# An antibody Fv against a bacterial nucleotidyltransferase

The starting design is an antibody Fv that sits across a helical face of a bacterial nucleotidyltransferase and an adjoining loop. All structures and binding effects described here are computed predictions, not laboratory measurements.

Target: MTKQEAVLRQMSRAVVRLGDALAQEETEFMRDSAIQRFEFTLDLAWKAVKALLQGKGIACYSPKDCFREAYQQGWIDYDEYWLEMVDLRNLTVHTYKDELARKVYAELPQCLTHLQSLLKSLEHEIQKPPSAANA

Starting design: VH: QVQLQQPGAELVRPGASVKLSCKASGYTFDRAVINWFKQRPDQGLEWIGRINPLTEITHYNQKFKDKAILTVDRSSSTAYMQLSSLTSEDSAVYYCTRSPIGTPIDDRKIYWGQGTSVTVSS VL: DVVMTQTPLSLPVSLGDQASISCRSSQTMLNRVEANQLHWYLQKPGQSPKLLIYKASERKSGVPDRFSGSGSGTDFTLKISRVEAEDLGVYFCSQKFDYTYTFGGGTKLEIK

This is the structural model for those sequences.
Amino acid sequence: MTKQEAVLRQMSRAVVRLGDALAQEETEFMRDSAIQRFEFTLDLAWKAVKALLQGKGIACYSPKDCFREAYQQGWIDYDEYWLEMVDLRNLTVHTYKDELARKVYAELPQCLTHLQSLLKSLEHEIQKPPSAANA
Amino acid sequence: QVQLQQPGAELVRPGASVKLSCKASGYTFDRAVINWFKQRPDQGLEWIGRINPLTEITHYNQKFKDKAILTVDRSSSTAYMQLSSLTSEDSAVYYCTRSPIGTPIDDRKIYWGQGTSVTVSS
Amino acid sequence: DVVMTQTPLSLPVSLGDQASISCRSSQTMLNRVEANQLHWYLQKPGQSPKLLIYKASERKSGVPDRFSGSGSGTDFTLKISRVEAEDLGVYFCSQKFDYTYTFGGGTKLEIK
């Protein structure tokens, strides 16, 4: 299993777990759980992008930078929400405030849709014709 | 039926401040960003900045970061731009626009307000 | 920062003429797909800008087929095959990158 495959498998599990949390009835506990899973999933998403870019000899150094490079590769559409999700993720350190937690939680279904789309694109990208790799 | 209502005109004095309003209707205010633009008669459009009403996070054109402050009042679905230390260079038409969040960039989904004509005169 | 250079600044025409407006970006969009993030607007007196062409070549619904956009990379062109009176006004190209909007200086399409 390559580094890229390992990170992408982790991202796939995180996306499923975020979806599971969002499928539950909204309570304070489930809101906190979903937000935490979003943080983890977004972190894995840009690290997965970074890992695949490294395989192409391309570097990225921040979450926003990595999502811009993902757009350059055609892995995602040009959509400001990728950058908004990074801002949202950075805001989550303040979700001990119940009002903010509810606002962040309201965004998570749309975040999930984006993350699922990225996962699908990255899974497609690693399905390459055999070369020096273990096809 | 997206609508952005802006006052038609504002007359202000040099050195003062003005707070321009942009009242939104026909969509979920927290689910779209508001951008602001400046247009002088002989100069094209300039982007001033944007605000996400949900997070209140702003991004500014560096040219305007010391001139403009963007805020929202979610209870009234209204976005505001405060312009400070006004000079004749600030006389312009100011537009607000609404763009949906979470879709690929699509200028077809941008809605423009009517614009507010700001005149700075002594 | 990205600078959008439009030419010409004024384009006098007779009705029925073909018109061509150029827009050049100071910076190549970061990939081949980004070259299509150039948009064209028409602004008539007293009105806000109205979108005509998005993604360099796609006509917005309701825009007549006499309008066409082309180009990629840094060089883009808007053509009007047969100018009509309703086409008069100021044309702007625009790009958006990383929240930032940049507009060309405008091209006034006017009767000779």

Binder residues are marked HC (heavy chain) or LC (light chain), and unmarked residues belong to the target. Numbering is sequential along each chain.

The site is largely acidic. HC Arg50 forms salt bridges with Glu80 and Glu84, and HC Arg31 with Glu107, while LC Asp98 pairs with the basic Arg68. In the target loop, Tyr78 packs against HC Ile105 and shares a backbone hydrogen bond with it.

Each variant is made from and compared with the reference, the best design so far.

## HC R50I + HC I105L

Predicted binding is greatly reduced by HC R50I + HC I105L. The variant cannot be placed reliably, so its contacts are unknown. Isoleucine cannot supply the charge that HC Arg50 offers Glu80 and Glu84, and leucine reshapes the side chain against Tyr78. Either substitution could be responsible.

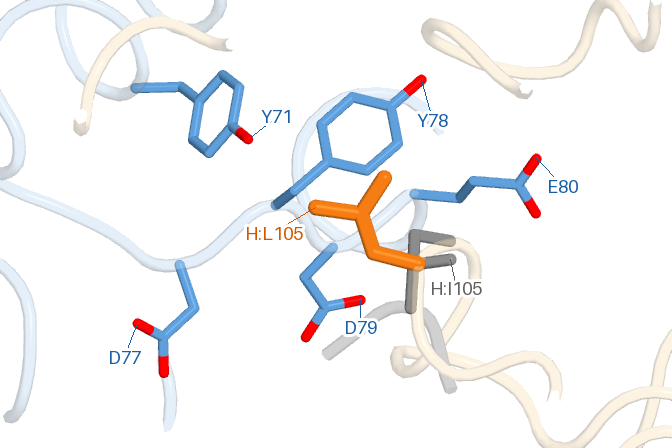
HC I105L laid onto the reference pose, with the old side chain gray, the new one orange, and target residues including Tyr78 and Glu80 blue. These views use one predicted model apiece and draw its polar contacts as dashes; a bond that most other predictions lack is treated as absent in the text.

## HC S99R

HC S99R is predicted to strengthen binding greatly and becomes the reference. The serine in CDR-H3 has no lasting target contact, whereas arginine forms a salt bridge with Glu80. HC Arg50 and LC Lys96 give up their bridges to that residue, suggesting that the new arginine is better placed to serve it. Elsewhere, HC Glu56 pairs with Lys103 and LC Tyr99 engages Tyr78.

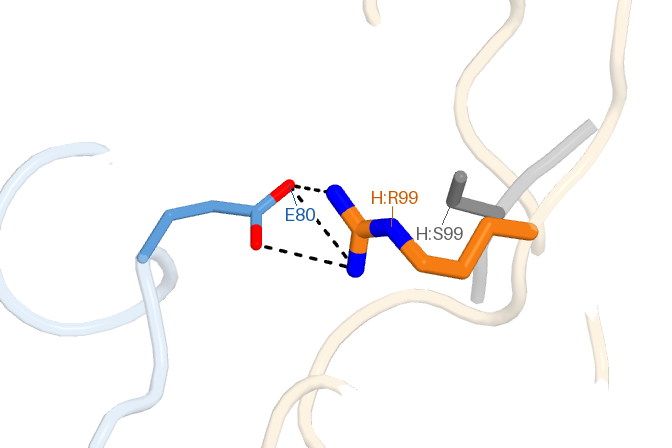
HC S99R with target Glu80.

## LC V33Y

The LC V33Y variant underperforms in silico. Valine in CDR-L1 rests against Tyr71, but tyrosine lies against Gly74, and neighbouring LC Glu34 loses its hydrogen bond to Gln72. The ring may be too bulky for the space valine occupies.

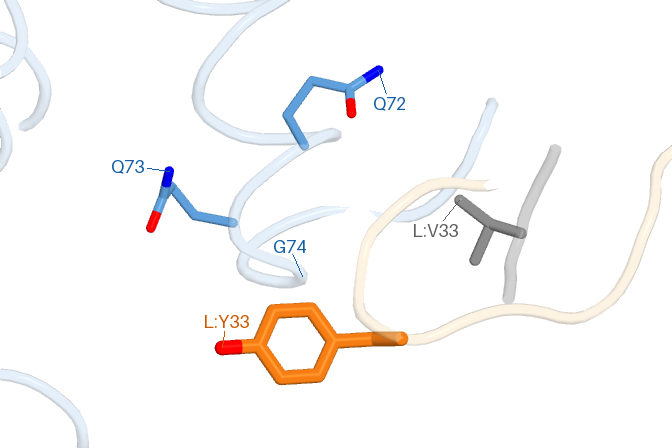
LC V33Y with target Gln72, Gln73 and Gly74, the old binder laid onto the new pose.

## HC I110P

HC I110P is expected to hurt binding severely. The isoleucine makes no persistent target contact, and the variant has no dependable pose, so contacts do not explain the result. Proline restricts the backbone and removes an amide hydrogen, which may distort CDR-H3.

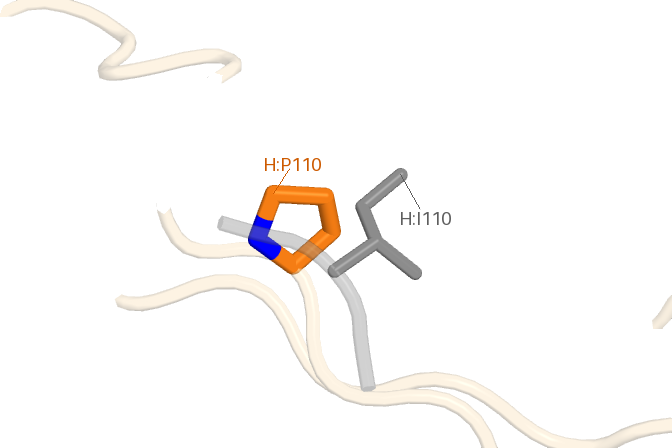
HC I110P, with no target residue near enough to draw.

## HC R99L + HC T103S

With HC R99L + HC T103S, the design is expected to be a much weaker binder. No reliable pose emerges. Leucine cannot keep the salt bridge from HC Arg99 to Glu80, while HC Thr103 only grazes Dasp79's position in the target loop. The lost charge is the likelier cause, though this pair does not isolate it.

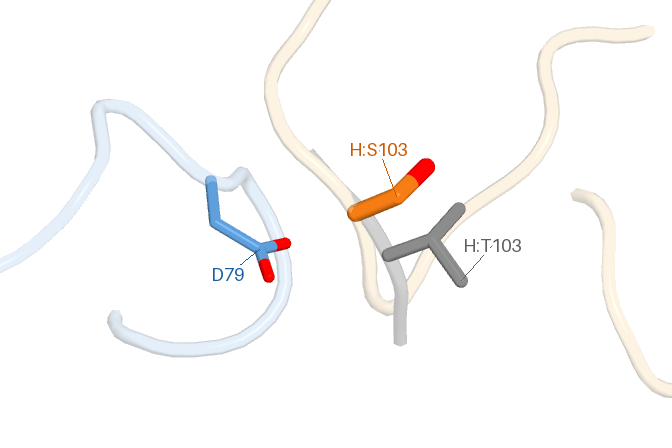
HC T103S with target Asp79.

## LC N31A + LC Y99V

LC N31A + LC Y99V is predicted to weaken binding. Alanine gives up the asparagine's hydrogen bond to Gln72. LC Tyr99 spreads across Tyr78, Asp79, Glu80 and Leu83, with a backbone hydrogen bond to Tyr78, whereas valine only brushes Leu83. New contacts elsewhere, including a restored bridge from HC Arg50 to Glu80, apparently do not compensate for the smaller side chains.

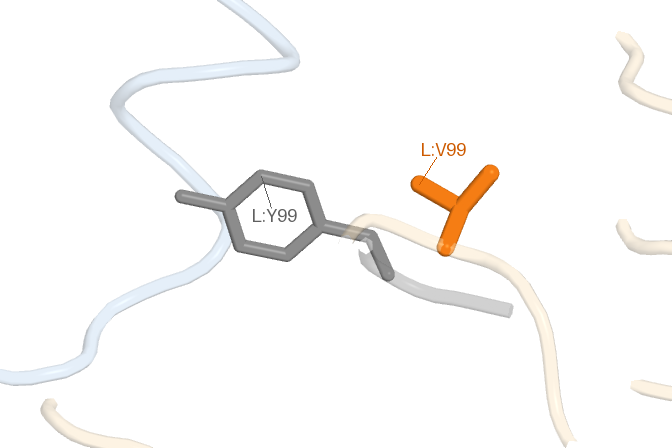
LC Y99V, the old binder laid onto the new pose, with no target residue near enough to draw.

## HC I105L + LC D98S

HC I105L + LC D98S underperforms by a wide margin in silico. Its placement on the target is uncertain. Serine lacks the charge that pairs LC Asp98 with Arg68, and leucine may fit Tyr78 less well than isoleucine. HC I105L again has a partner substitution, so its own cost is unresolved.

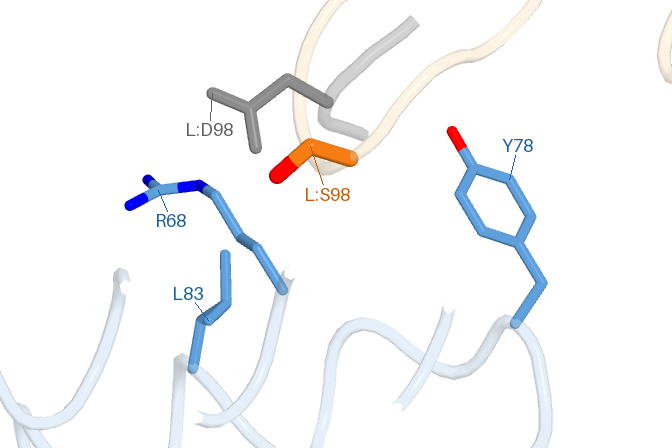
LC D98S laid onto the reference pose, with target Arg68, Tyr78 and Leu83.

## HC T103K + HC P104S

Predicted binding is sharply reduced with HC T103K + HC P104S. Lysine, like threonine, only skims Asp79 and gains no salt bridge. Proline's packing against Asp77 gives way to faint serine contacts along the target loop, and LC Glu34 loses its hydrogen bond to Gln72. Removing the rigid proline may also loosen CDR-H3.

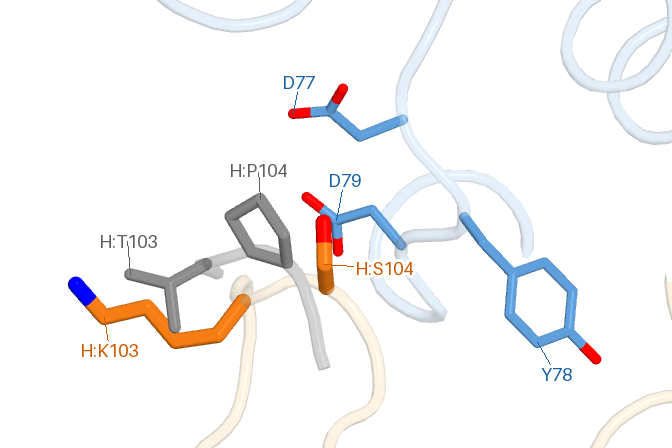
HC T103K + HC P104S with target Asp77, Tyr78 and Asp79.

## HC L54N + LC V33L

HC L54N + LC V33L outperforms the reference in silico, and both substitutions are carried forward. HC Leu54 simply lies against Glu107, whereas asparagine hydrogen-bonds to it and to the Lys103 backbone. An amide plausibly suits this polar patch better. LC Leu33 keeps the packing against Tyr71 and adds backbone hydrogen bonds to Tyr71 and Gln72. The gain comes despite HC Arg50 losing its bridge to Glu84.

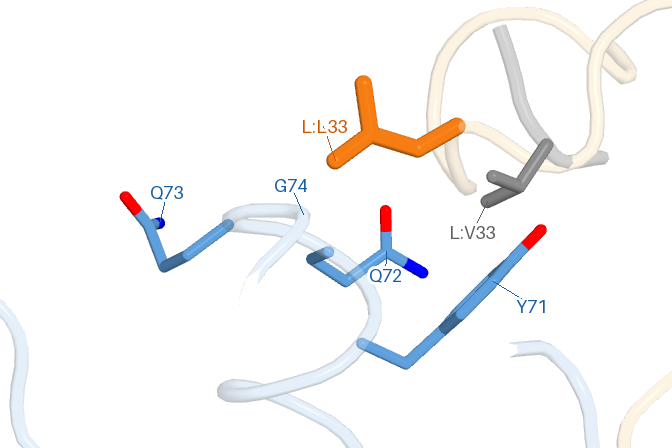
LC V33L with target Tyr71, Gln72, Gln73 and Gly74.

## HC T55V + HC T103S

Predicted binding is improved by HC T55V + HC T103S, which becomes the reference. Valine replaces the threonine hydroxyl with a methyl group and extends its packing from Glu107 to Leu88 and Lys103, consistent with a partly nonpolar surface. HC Ser103 turns a glancing contact with Asp79 into a backbone hydrogen bond. Either may contribute, and the tolerance of serine here points to HC R99L as the cause of the earlier loss.

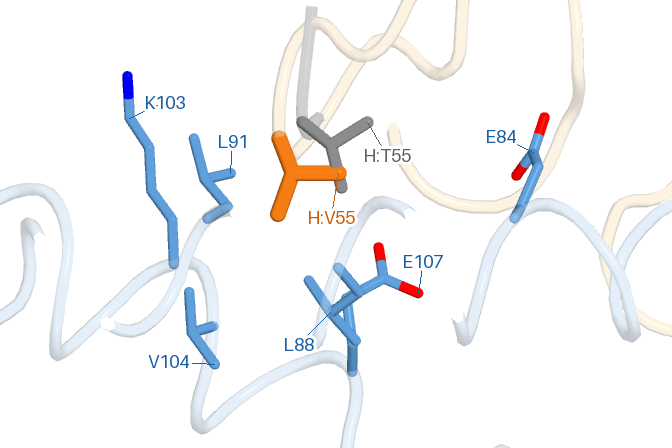
HC T55V with target residues including Leu88, Lys103 and Glu107.

## HC R99H

HC R99H is expected to hurt binding. The salt bridge to Glu80 disappears, and histidine finds no stable contact in its place. Shorter and mostly uncharged at neutral pH, it probably lacks the reach and charge this position needs, as do serine and leucine.

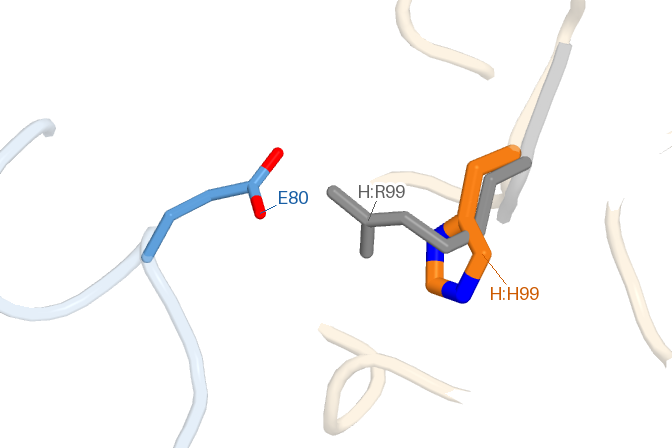
HC R99H with target Glu80.

## HC I57T + LC L33Q

The HC I57T + LC L33Q variant is expected to be a weaker binder. HC Ile57 covers Asp87, Leu88 and Leu91; threonine keeps only Leu91 of these, though it hydrogen-bonds to Glu84. Glutamine abandons the hold of LC Leu33 on Tyr71 and Gln72 and scarcely reaches Gly74. Lost packing seems to outweigh the new polar contacts, but the substitutions cannot be separated.

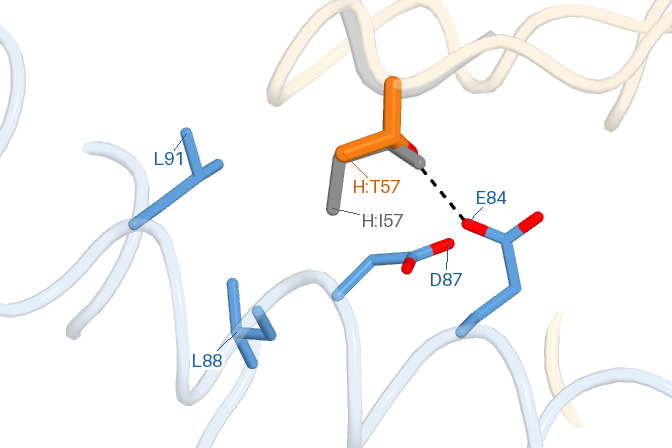
HC I57T with target Glu84, Asp87, Leu88 and Leu91.

## LC E34D + LC D98S

LC E34D + LC D98S is predicted to weaken binding greatly. Aspartate keeps the charge of LC Glu34 but loses its contacts with Tyr71, Gln72 and Tyr78, perhaps because it is shorter. LC Ser98 loses the Arg68 salt bridge and only brushes Tyr78. CDR-H3 contacts with Asp77, Asp79 and Gln110 also vanish, suggesting a wider shift.

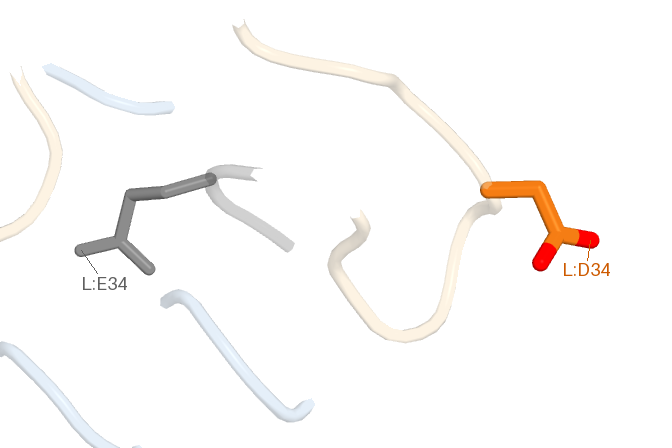
LC E34D, the old binder laid onto the new pose, with no target residue near enough to draw.

## LC L33V

Predicted binding is essentially unchanged by LC L33V, and the reference keeps leucine. Valine touches Tyr71 only lightly and loses the packing and backbone hydrogen bond with Gln72, so these contacts appear dispensable. This reversion suggests that HC L54N supplied most of the gain when paired with LC V33L, although the background has since changed.

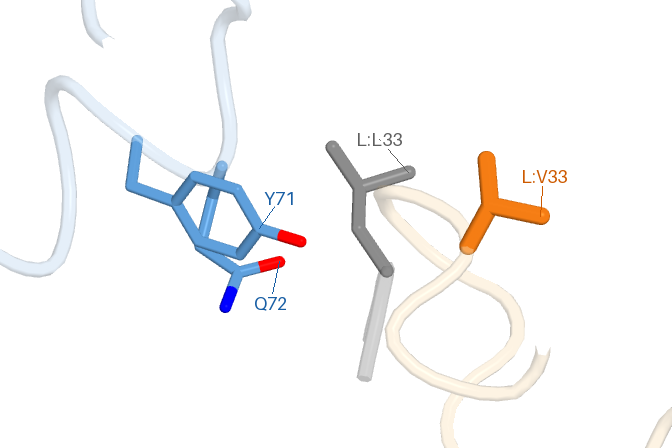
LC L33V with target Tyr71 and Gln72.

## LC D98I

LC D98I underperforms heavily in silico. Isoleucine nestles against Arg68, Tyr71, Tyr78, Glu80 and Leu83 but cannot form the aspartate's salt bridge with Arg68. Broader packing apparently does not replace that charge pair, a reading consistent with both variants containing LC D98S.

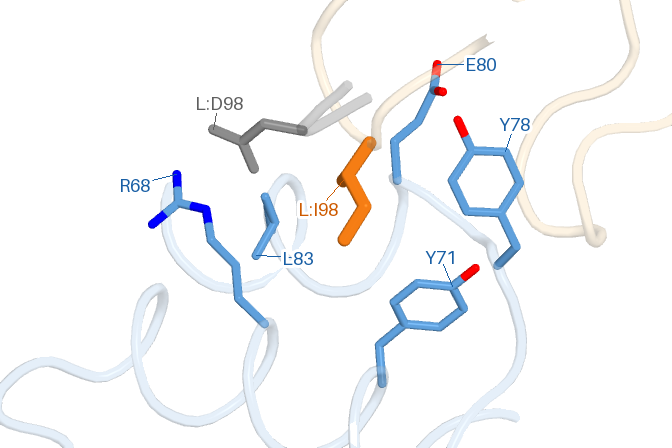
LC D98I with target Arg68, Tyr71, Tyr78, Glu80 and Leu83.

## The final design

The best design carries HC L54N + HC T55V + HC S99R + HC T103S + LC V33L. It is expected to be a much stronger binder than the start, and its interface is modelled with confidence.

Final design: VH: QVQLQQPGAELVRPGASVKLSCKASGYTFDRAVINWFKQRPDQGLEWIGRINPNVEITHYNQKFKDKAILTVDRSSSTAYMQLSSLTSEDSAVYYCTRRPIGSPIDDRKIYWGQGTSVTVSS VL: DVVMTQTPLSLPVSLGDQASISCRSSQTMLNRLEANQLHWYLQKPGQSPKLLIYKASERKSGVPDRFSGSGSGTDFTLKISRVEAEDLGVYFCSQKFDYTYTFGGGTKLEIK

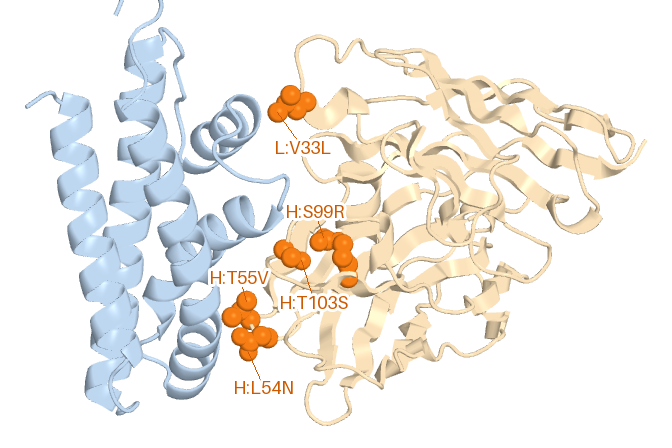
The final complex, with the target pale blue, the binder pale orange, and side chains that differ from the start as orange spheres.

## What this target wants from a binder

The predictions most clearly favor well-placed charge pairs: arginine at HC 99 for Glu80 and aspartate at LC 98 for Arg68. Single substitutions support both.

Around the loop from Asp77 to Asp79, they favor keeping the aromatic LC Tyr99, the long LC Glu34, and the nonpolar HC Pro104 and HC Ile105, with a small serine at HC 103. Along the helices, they favor a hydrogen-bonding amide at HC 54 for Lys103 and Glu107, and branched nonpolar side chains at HC 55 and HC 57 near Leu88. These preferences come from paired substitutions and are less certain. At LC 33, leucine and valine serve about equally.

The predictions argue against neutralizing either key charge pair, even in exchange for more packing. They also disfavor trimming side chains that cover the target loop, placing tyrosine at LC 33, and introducing proline at HC 110.